# Designing a minibinder against a Bacillus DUF309 protein

The target is a DUF309 domain-containing protein from Bacillus, or possibly one domain of it: MYPYSYILFLSYFHGNRDYFECHEVLEEYWKSPEGNSERIWVGLIQTAVGFYHYRRGNLTGAKKMFKKSKNTLTSEQSALEKLGLDAKLYFKLLNEQIKKIENNQPYKSVNLPILDKKLLIECIEVCKEHSWTFGSAEAFPSADIIHKHKMRDRTEVEESRKEAIRKKRKSSF

The starting design is a 65-residue minibinder: MESLLERAFDELFRGPPDRAAKAAILERYRAEYERASSGGPGSEERYIARQILNYLEAQLDSFLD

Computed backbone of the complex, before any changes:
Amino acid sequence: MYPYSYILFLSYFHGNRDYFECHEVLEEYWKSPEGNSERIWVGLIQTAVGFYHYRRGNLTGAKKMFKKSKNTLTSEQSALEKLGLDAKLYFKLLNEQIKKIENNQPYKSVNLPILDKKLLIECIEVCKEHSWTFGSAEAFPSADIIHKHKMRDRTEVEESRKEAIRKKRKSSF
Amino acid sequence: MESLLERAFDELFRGPPDRAAKAAILERYRAEYERASSGGPGSEERYIARQILNYLEAQLDSFLD
Repeated sequence: MYPYSYILFLSYFHGNRDYFECHEVLEEYWKSPEGNSERIWVGLIQTAVGFYHYRRGNLTGAKKMFKKSKNTLTSEQSALEKLGLDAKLYFKLLNEQIKKIENNQPYKSVNLPILDKKLLIECIEVCKEHSWTFGSAEAFPSADIIHKHKMRDRTEVEESRKEAIRKKRKSSF
Repeated sequence: MESLLERAFDELFRGPPDRAAKAAILERYRAEYERASSGGPGSEERYIARQILNYLEAQLDSFLD
């Protein structure tokens, strides 16, 4: 079973491309007892933050974050595979983003290399609940998503996420 | 439908890394899915299967450049 916060991370990443929420949901999990401050979560967060900066035109910040993600995940290949990801393709993806930035190529959305059918189904179901198309390379989310910052009051978003997590834990018995 | 997706995953990810072979495999499974779904399972299962096949196709294309 995958942590539901990780399923939400993937659903934001592939659904509405809300890289800020990718960072928030997984950072909250990383700080929790269940996330146990493990490096794997930090590496995934750094990937999402890289794309956040890339889409906003901060190429220097994006490149820095993709390099940090690669360095963090170097010791985490087994953890990536336990999370249903192809570790080799994941590193290839990070290297390609760094290379594109060095060649001044514009941001383009990508999909993480998910190998596990069950994980894909869970993420697709979350995306469907929000009317997002999973894995779409389509255009541009709203300016609110692209330029999202930490807001002082995100209570409704956080409570809805916590409720979805509670429901998933309960049904997983 | 479920066994079709399991076979597709197995053949795509456990088979040889040759990209043309993987593309041909995926095309065959998409055709098989289209035939099976014309009188097949409910809309939820069809939607999920279609999204997974689209995702797998996009993965192959993302390595094309």

The site combines a target helix carrying K117, L120, I121, I124, E125 and K128 with the loops at V110–D116 and W132–F134, plus the helical residues L89, K92 and L93. From helix 1, the binder's E6, F9 and F13 gather around target L115 and K117. Binder helix 3 runs from target K128 to L89, laying I48, Q51, I52 and Y55 on the largely hydrophobic surface between them.

All structures and binding outcomes here are computed, and none has been confirmed by measurement. Each candidate is built from, and compared with, the best design so far, called the incumbent.

## 1. F9D

With F9D, the binder ends up with worse predicted binding. In helix 1, F9 rests against target L115, K117 and L120, whereas the aspartate version cannot be placed reliably on the target. A short, charged side chain is probably a poor cover for this greasy patch. The starting design stays.

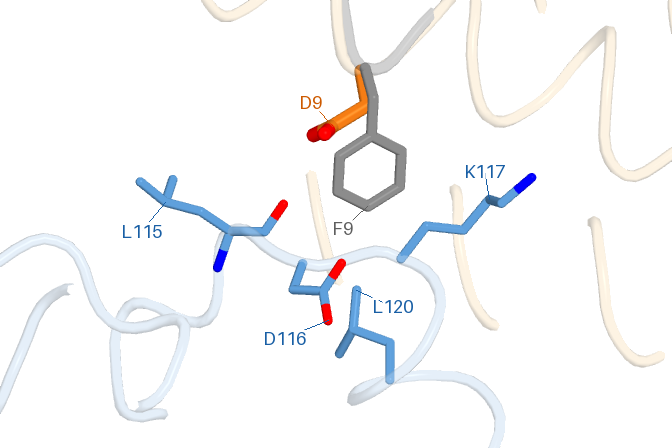
F9D laid onto the earlier design's pose, with the old side chain in gray, the new one in orange and target L115, D116, K117 and L120 in blue. Here and below, any dashes link polar atoms that lie close in one sampled model; the description keeps to bonds found in a majority of the models.

## 2. E6D

Against the incumbent, E6D is predicted to make a better binder. The helix 1 glutamate both leans on target K117 and forms a salt bridge with it, while aspartate keeps only the salt bridge. The shorter side chain may hold the same charge pair while giving up less flexibility. D6 is carried forward.

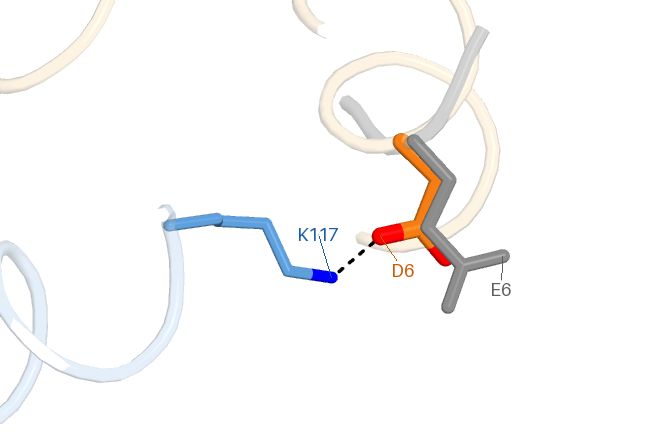
E6D beside target K117.

## 3. E2Y, D6W and Y55L

Relative to the incumbent, the candidate with E2Y, D6W and Y55L is expected to bind far worse. Binder E2 and D6 both pair with target K117. Y55, in helix 3, touches target N111, L120 and F134 and hydrogen-bonds to the backbone of L112 and I114. The replacements remove both charges and that hydroxyl, and no dependable binding pose emerges. The blame cannot be divided among them, and all are dropped.

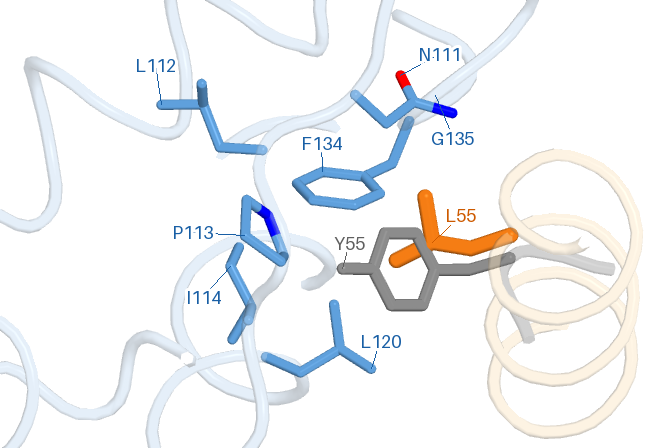
Y55L among target N111, L112, I114, L120 and F134.

## 4. D6Y and L64E

As for D6Y with L64E, modelled binding ends up worse. Tyrosine cannot reproduce D6's salt bridge to target K117, while L64, in the binder's tail, only grazes target K92. Losing the charge pair is a plausible cause, but with two changes and an uncertain pose that remains an inference. Neither is kept.

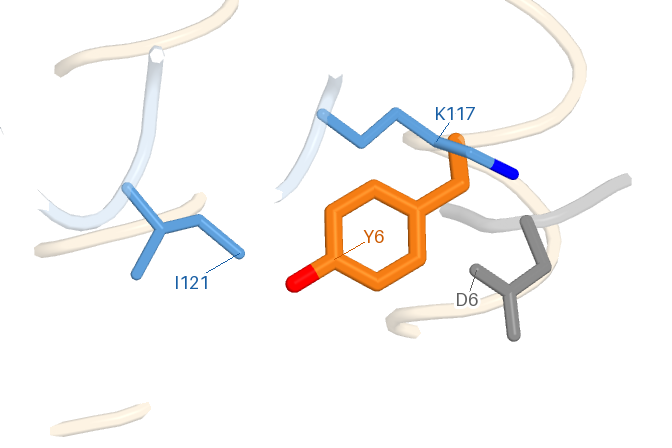
D6Y near target K117 and I121.

## 5. E44N

E44N is predicted to improve on the incumbent. Although this helix 3 glutamate pairs with target K128 in the starting model, in the incumbent it lies near target E125, another negative charge. Asparagine hydrogen-bonds to K128, so it probably offers a polar contact without the repulsion. Binder L5 also settles against target K117. N44 is carried forward.

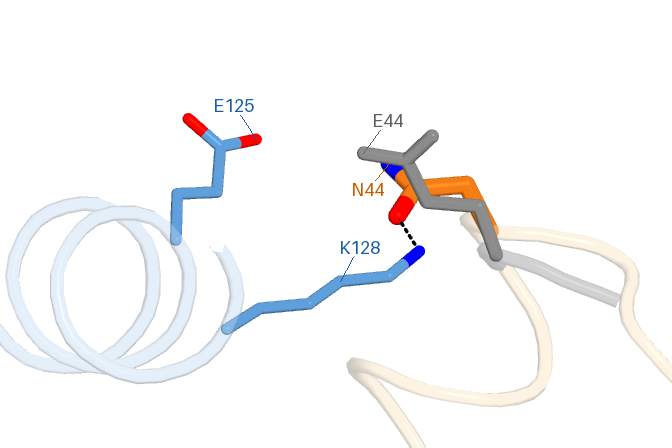
E44N with target E125 and K128.

## 6. I48R

Relative to the incumbent, I48R is computed to bind far worse. In helix 3, I48 lies against target I121 and E125. Arginine might look like a partner for E125, but the candidate finds no convincing pose. The likely cost is exchanging compact hydrophobic packing for a long side chain whose charge is hard to bury. I48 stays.

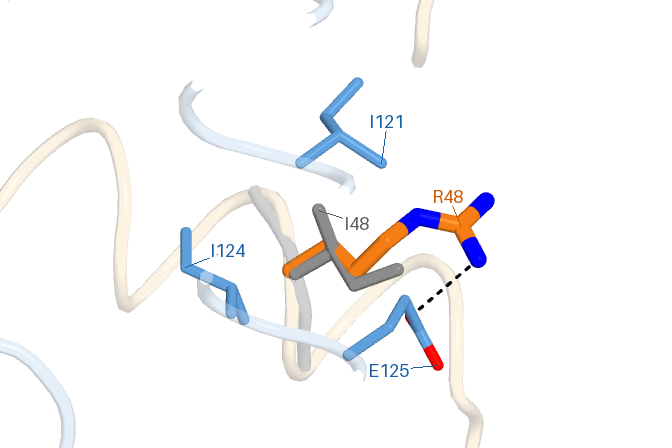
I48R facing target I121, I124 and E125.

## 7. L12Y, Q51L and S62Q

With L12Y, Q51L and S62Q together, predicted binding ends up far better. Late in helix 3, S62 only brushes target L89 and K92, whereas the longer glutamine reaches V110 and hydrogen-bonds to the N111 backbone. Its binder neighbour F63 gains contact with target L93 and a backbone hydrogen bond to K92. L51 keeps the contact with target I124 and adds T133, while position 12 makes no lasting contact either way.

Elsewhere, binder F9 picks up target D116, L5 leaves target K117, and L64 loses its backbone hydrogen bond to target K92. Firmer anchoring around Q62 is an appealing explanation, though this candidate does not isolate it. All three changes are kept.

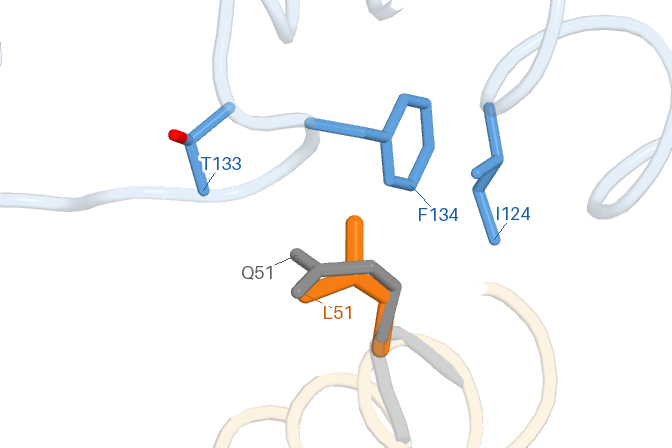
Q51L beside target I124, T133 and F134.

## 8. Y55V

Against the incumbent, Y55V is predicted to leave a far poorer binder. The tyrosine fits among target N111, I114, L120 and F134 and hydrogen-bonds to the L112 and I114 backbone. Valine retains only F134, presumably because it lacks both the reach and the hydroxyl. New contacts from binder L5 to target K117 and from binder Q62 to target N111 do not compensate. Y55 stays.

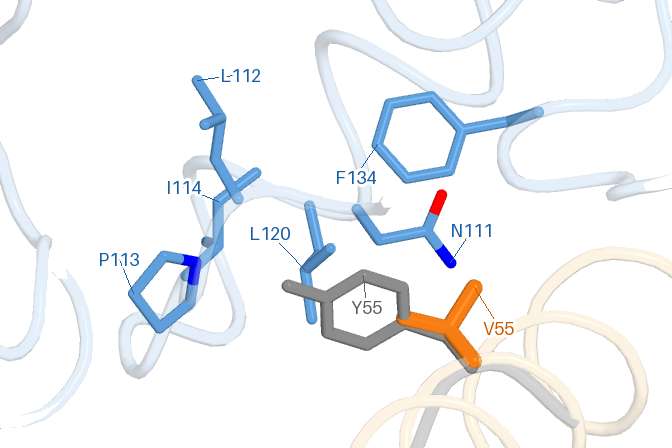
Y55V with the target's N111–I114 loop, L120 and F134.

## 9. F9W and I52V

Relative to the incumbent, F9W with I52V is expected to bind better. W9 meets the same target residues as F9: L115, D116, K117 and L120. In helix 3, V52 keeps target L120 but gives up I124. The larger ring may cover its patch more fully, with valine making room, although the contacts alone do not explain the gain. Both are carried forward.

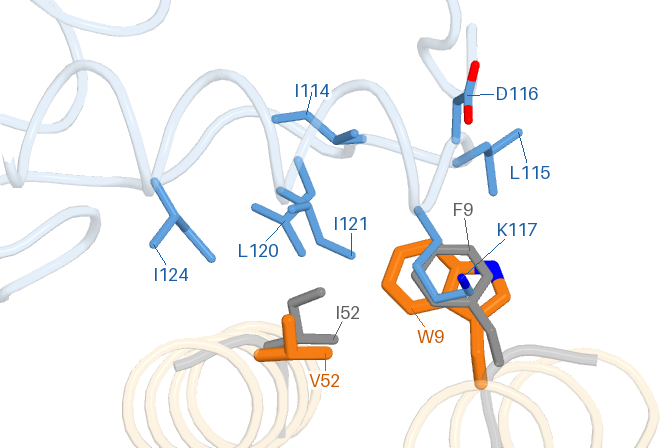
F9W and I52V with target L115, D116, K117, L120 and I124.

## 10. E34D

As for E34D, modelled binding ends up about where it was. Position 34 is in binder helix 2, and neither acid engages the target consistently, so shortening it probably matters little. The incumbent stands.

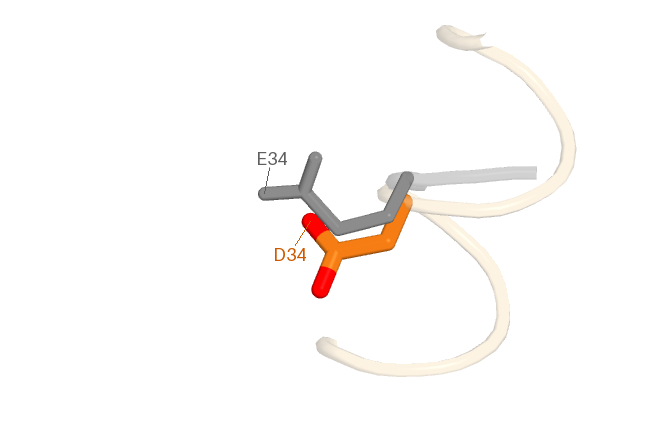
E34D, with no target residue close enough to draw.

## 11. S37T and L51Q

Against the incumbent, S37T with L51Q is predicted to leave binding about unchanged. Position 37, in helix 2, has no stable contact, and either residue at 51 touches target I124. Binder Y47 loses target I124 and Y55 loses target N111, at little apparent cost. Restoring Q51 so cheaply suggests that leucine was not the main source of the gain in candidate 7. Neither change is adopted.

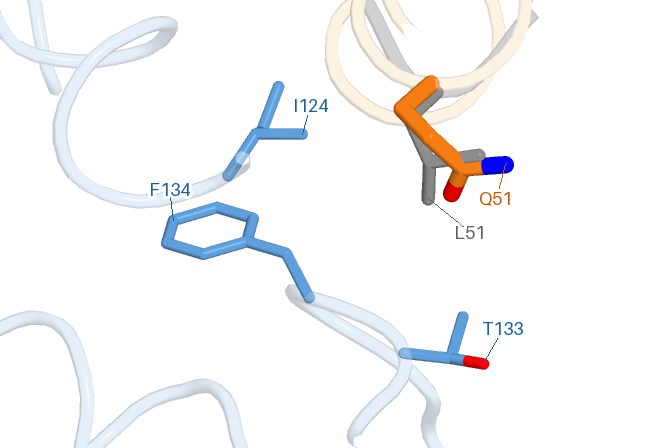
L51Q next to target I124, T133 and F134.

## 12. L5I, F13H and G15A

Relative to the incumbent, the combination of L5I, F13H and G15A is computed to bind better. In helix 1, L5 only skims target K117 and I121, while I5 sits properly against K117. H13 has less contact with target L115 than F13 did, and loop position 15 stays off the interface. Better packing at 5 or a stiffer loop could be responsible, but neither is tested alone. All three are kept.

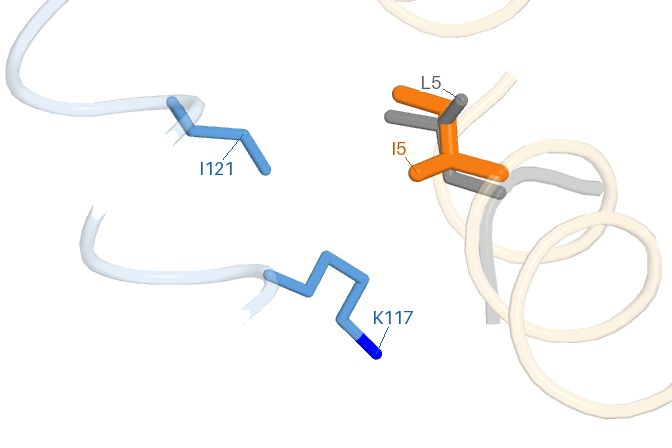
L5I near target K117 and I121.

## 13. S38A

With S38A, the binder ends up with much the same predicted binding. This loop residue has no regular partner on the target as serine or alanine, so its hydroxyl seems dispensable. The incumbent keeps S38.

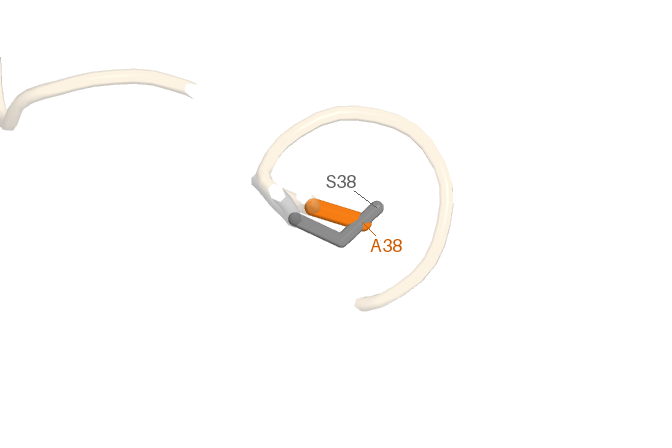
S38A, with no target residue near enough to show.

## 14. N44D, V52L and Q59W

Against the incumbent, N44D, V52L and Q59W are predicted to make a poorer binder. All lie in helix 3. D44 turns the hydrogen bond with target K128 into a salt bridge, and L52 still meets target L120. W59 trades glutamine's hydrogen bond to the target N111 backbone for contact with L89, P113, I114 and L115. Binder I48 shifts from target I124 to E125, and L51 gains target T133.

Added contact evidently need not help. The lost backbone bond or the return of an acid near target E125 may outweigh it, but the causes cannot be separated. None is kept.

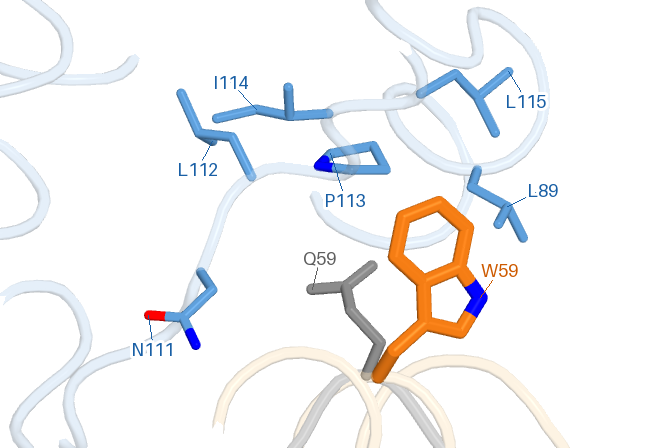
Q59W with target L89 and the N111–L115 loop.

## 15. S3D, R28K and Q59H

Relative to the incumbent, the candidate with S3D, R28K and Q59H is expected to bind about the same. Positions 3 and 28, in helices 1 and 2, have no persistent contacts. H59 loses the bond to the target N111 backbone and just grazes L89, while binder Y55 slips off target N111 and F134. The Q59 bond thus looks expendable, which weakens it as the sole explanation for candidate 14. The incumbent stays.

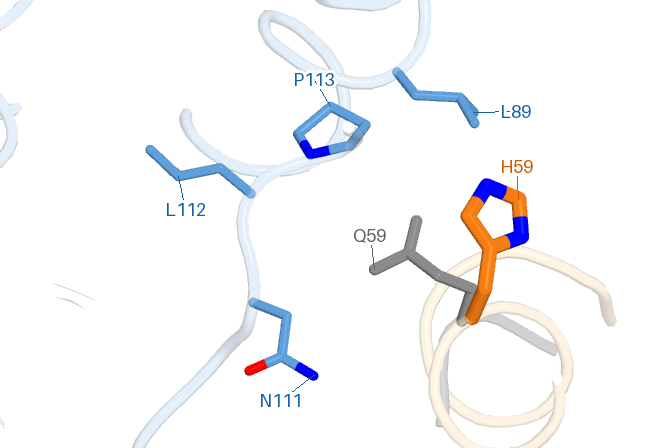
Q59H near target L89, N111, L112 and P113.

## 16. E34D and R46I

As for E34D with R46I, computed binding ends up about as good as before. Neither position holds a target contact before or after. Although 46 belongs to helix 3, it probably points away from the binding face. Neither change is carried forward.

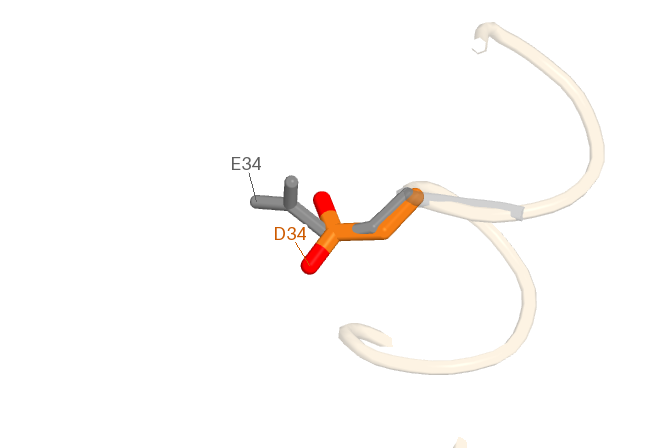
E34D, with no target residue within drawing range.

## 17. Y55R and A58G

Against the incumbent, Y55R with A58G is predicted to give a far poorer binder. R55 still reaches target L120 and the L112 backbone, but loses N111, F134 and the hydrogen bond to I114. G58 gives up a faint touch on target N111 and may loosen helix 3. Binder V52 and Q62 lose target L120 and V110 respectively, and I48 moves from target I124 to E125. Losing tyrosine is the likelier cause, given Y55V, though glycine may contribute. Both are dropped.

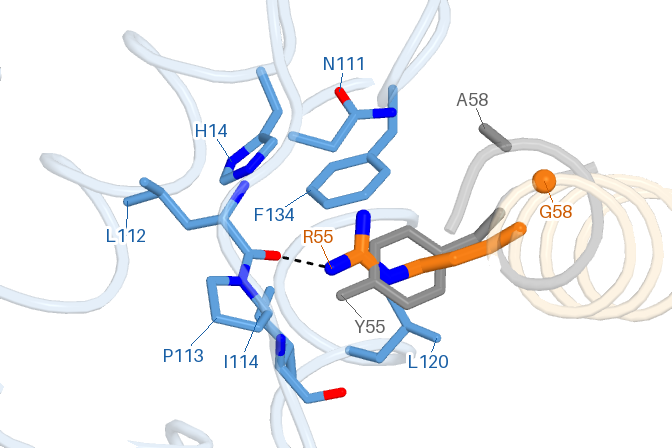
Y55R and A58G with target N111–I114, L120 and F134.

## The best design and what the target wants

Candidate 12 is the overall best and is predicted to bind far better than the start, with a confidently modelled interface. It carries L5I, E6D, F9W, L12Y, F13H, G15A, E44N, Q51L, I52V and S62Q.

Its sequence is: MESLIDRAWDEYHRAPPDRAAKAAILERYRAEYERASSGGPGSNERYIARLVLNYLEAQLDQFLD

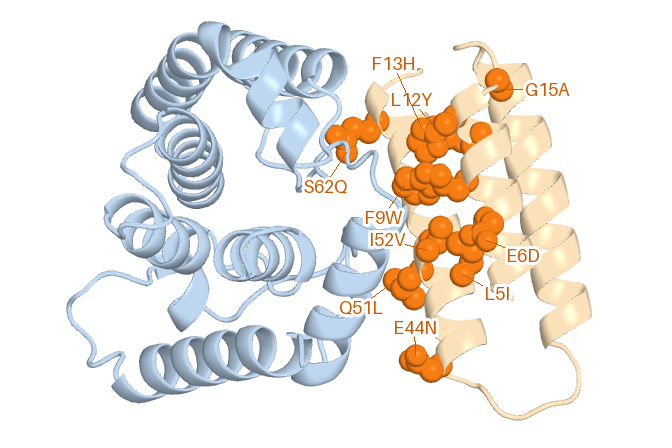
The whole final complex, with the target in pale blue, the binder in pale orange and side chains that differ from the start as orange spheres.

The predictions favor a hydrophobic centre held in place by hydrogen bonds to the target's loop backbone. Tyrosine at binder position 55 supplies both, with its ring against target L120 and F134 and its hydroxyl suited to the L112 and I114 backbone. Around it, they favor isoleucine at 48 over target I121 and I124, and a large aromatic at 9 over target L115 and L120, with W9 doing best alongside V52.

At the edges, the favored binder has a short acid at 6 for target K117 and a neutral hydrogen-bonding residue at 44 for target K128. Q62 and F63 fasten the end of helix 3 and I5 adds packing, although Q62 and I5 were only tested with other changes. Position 51 accepts leucine or glutamine, 59 accepts glutamine or histidine, and the changes tried at 3, 28, 34, 37, 38 and 46 appear to matter little.

The predictions argue against replacing Y55 or putting charge at 9 or 48 and, less firmly, against an aromatic at 6 or an acid at 44 beside target E125.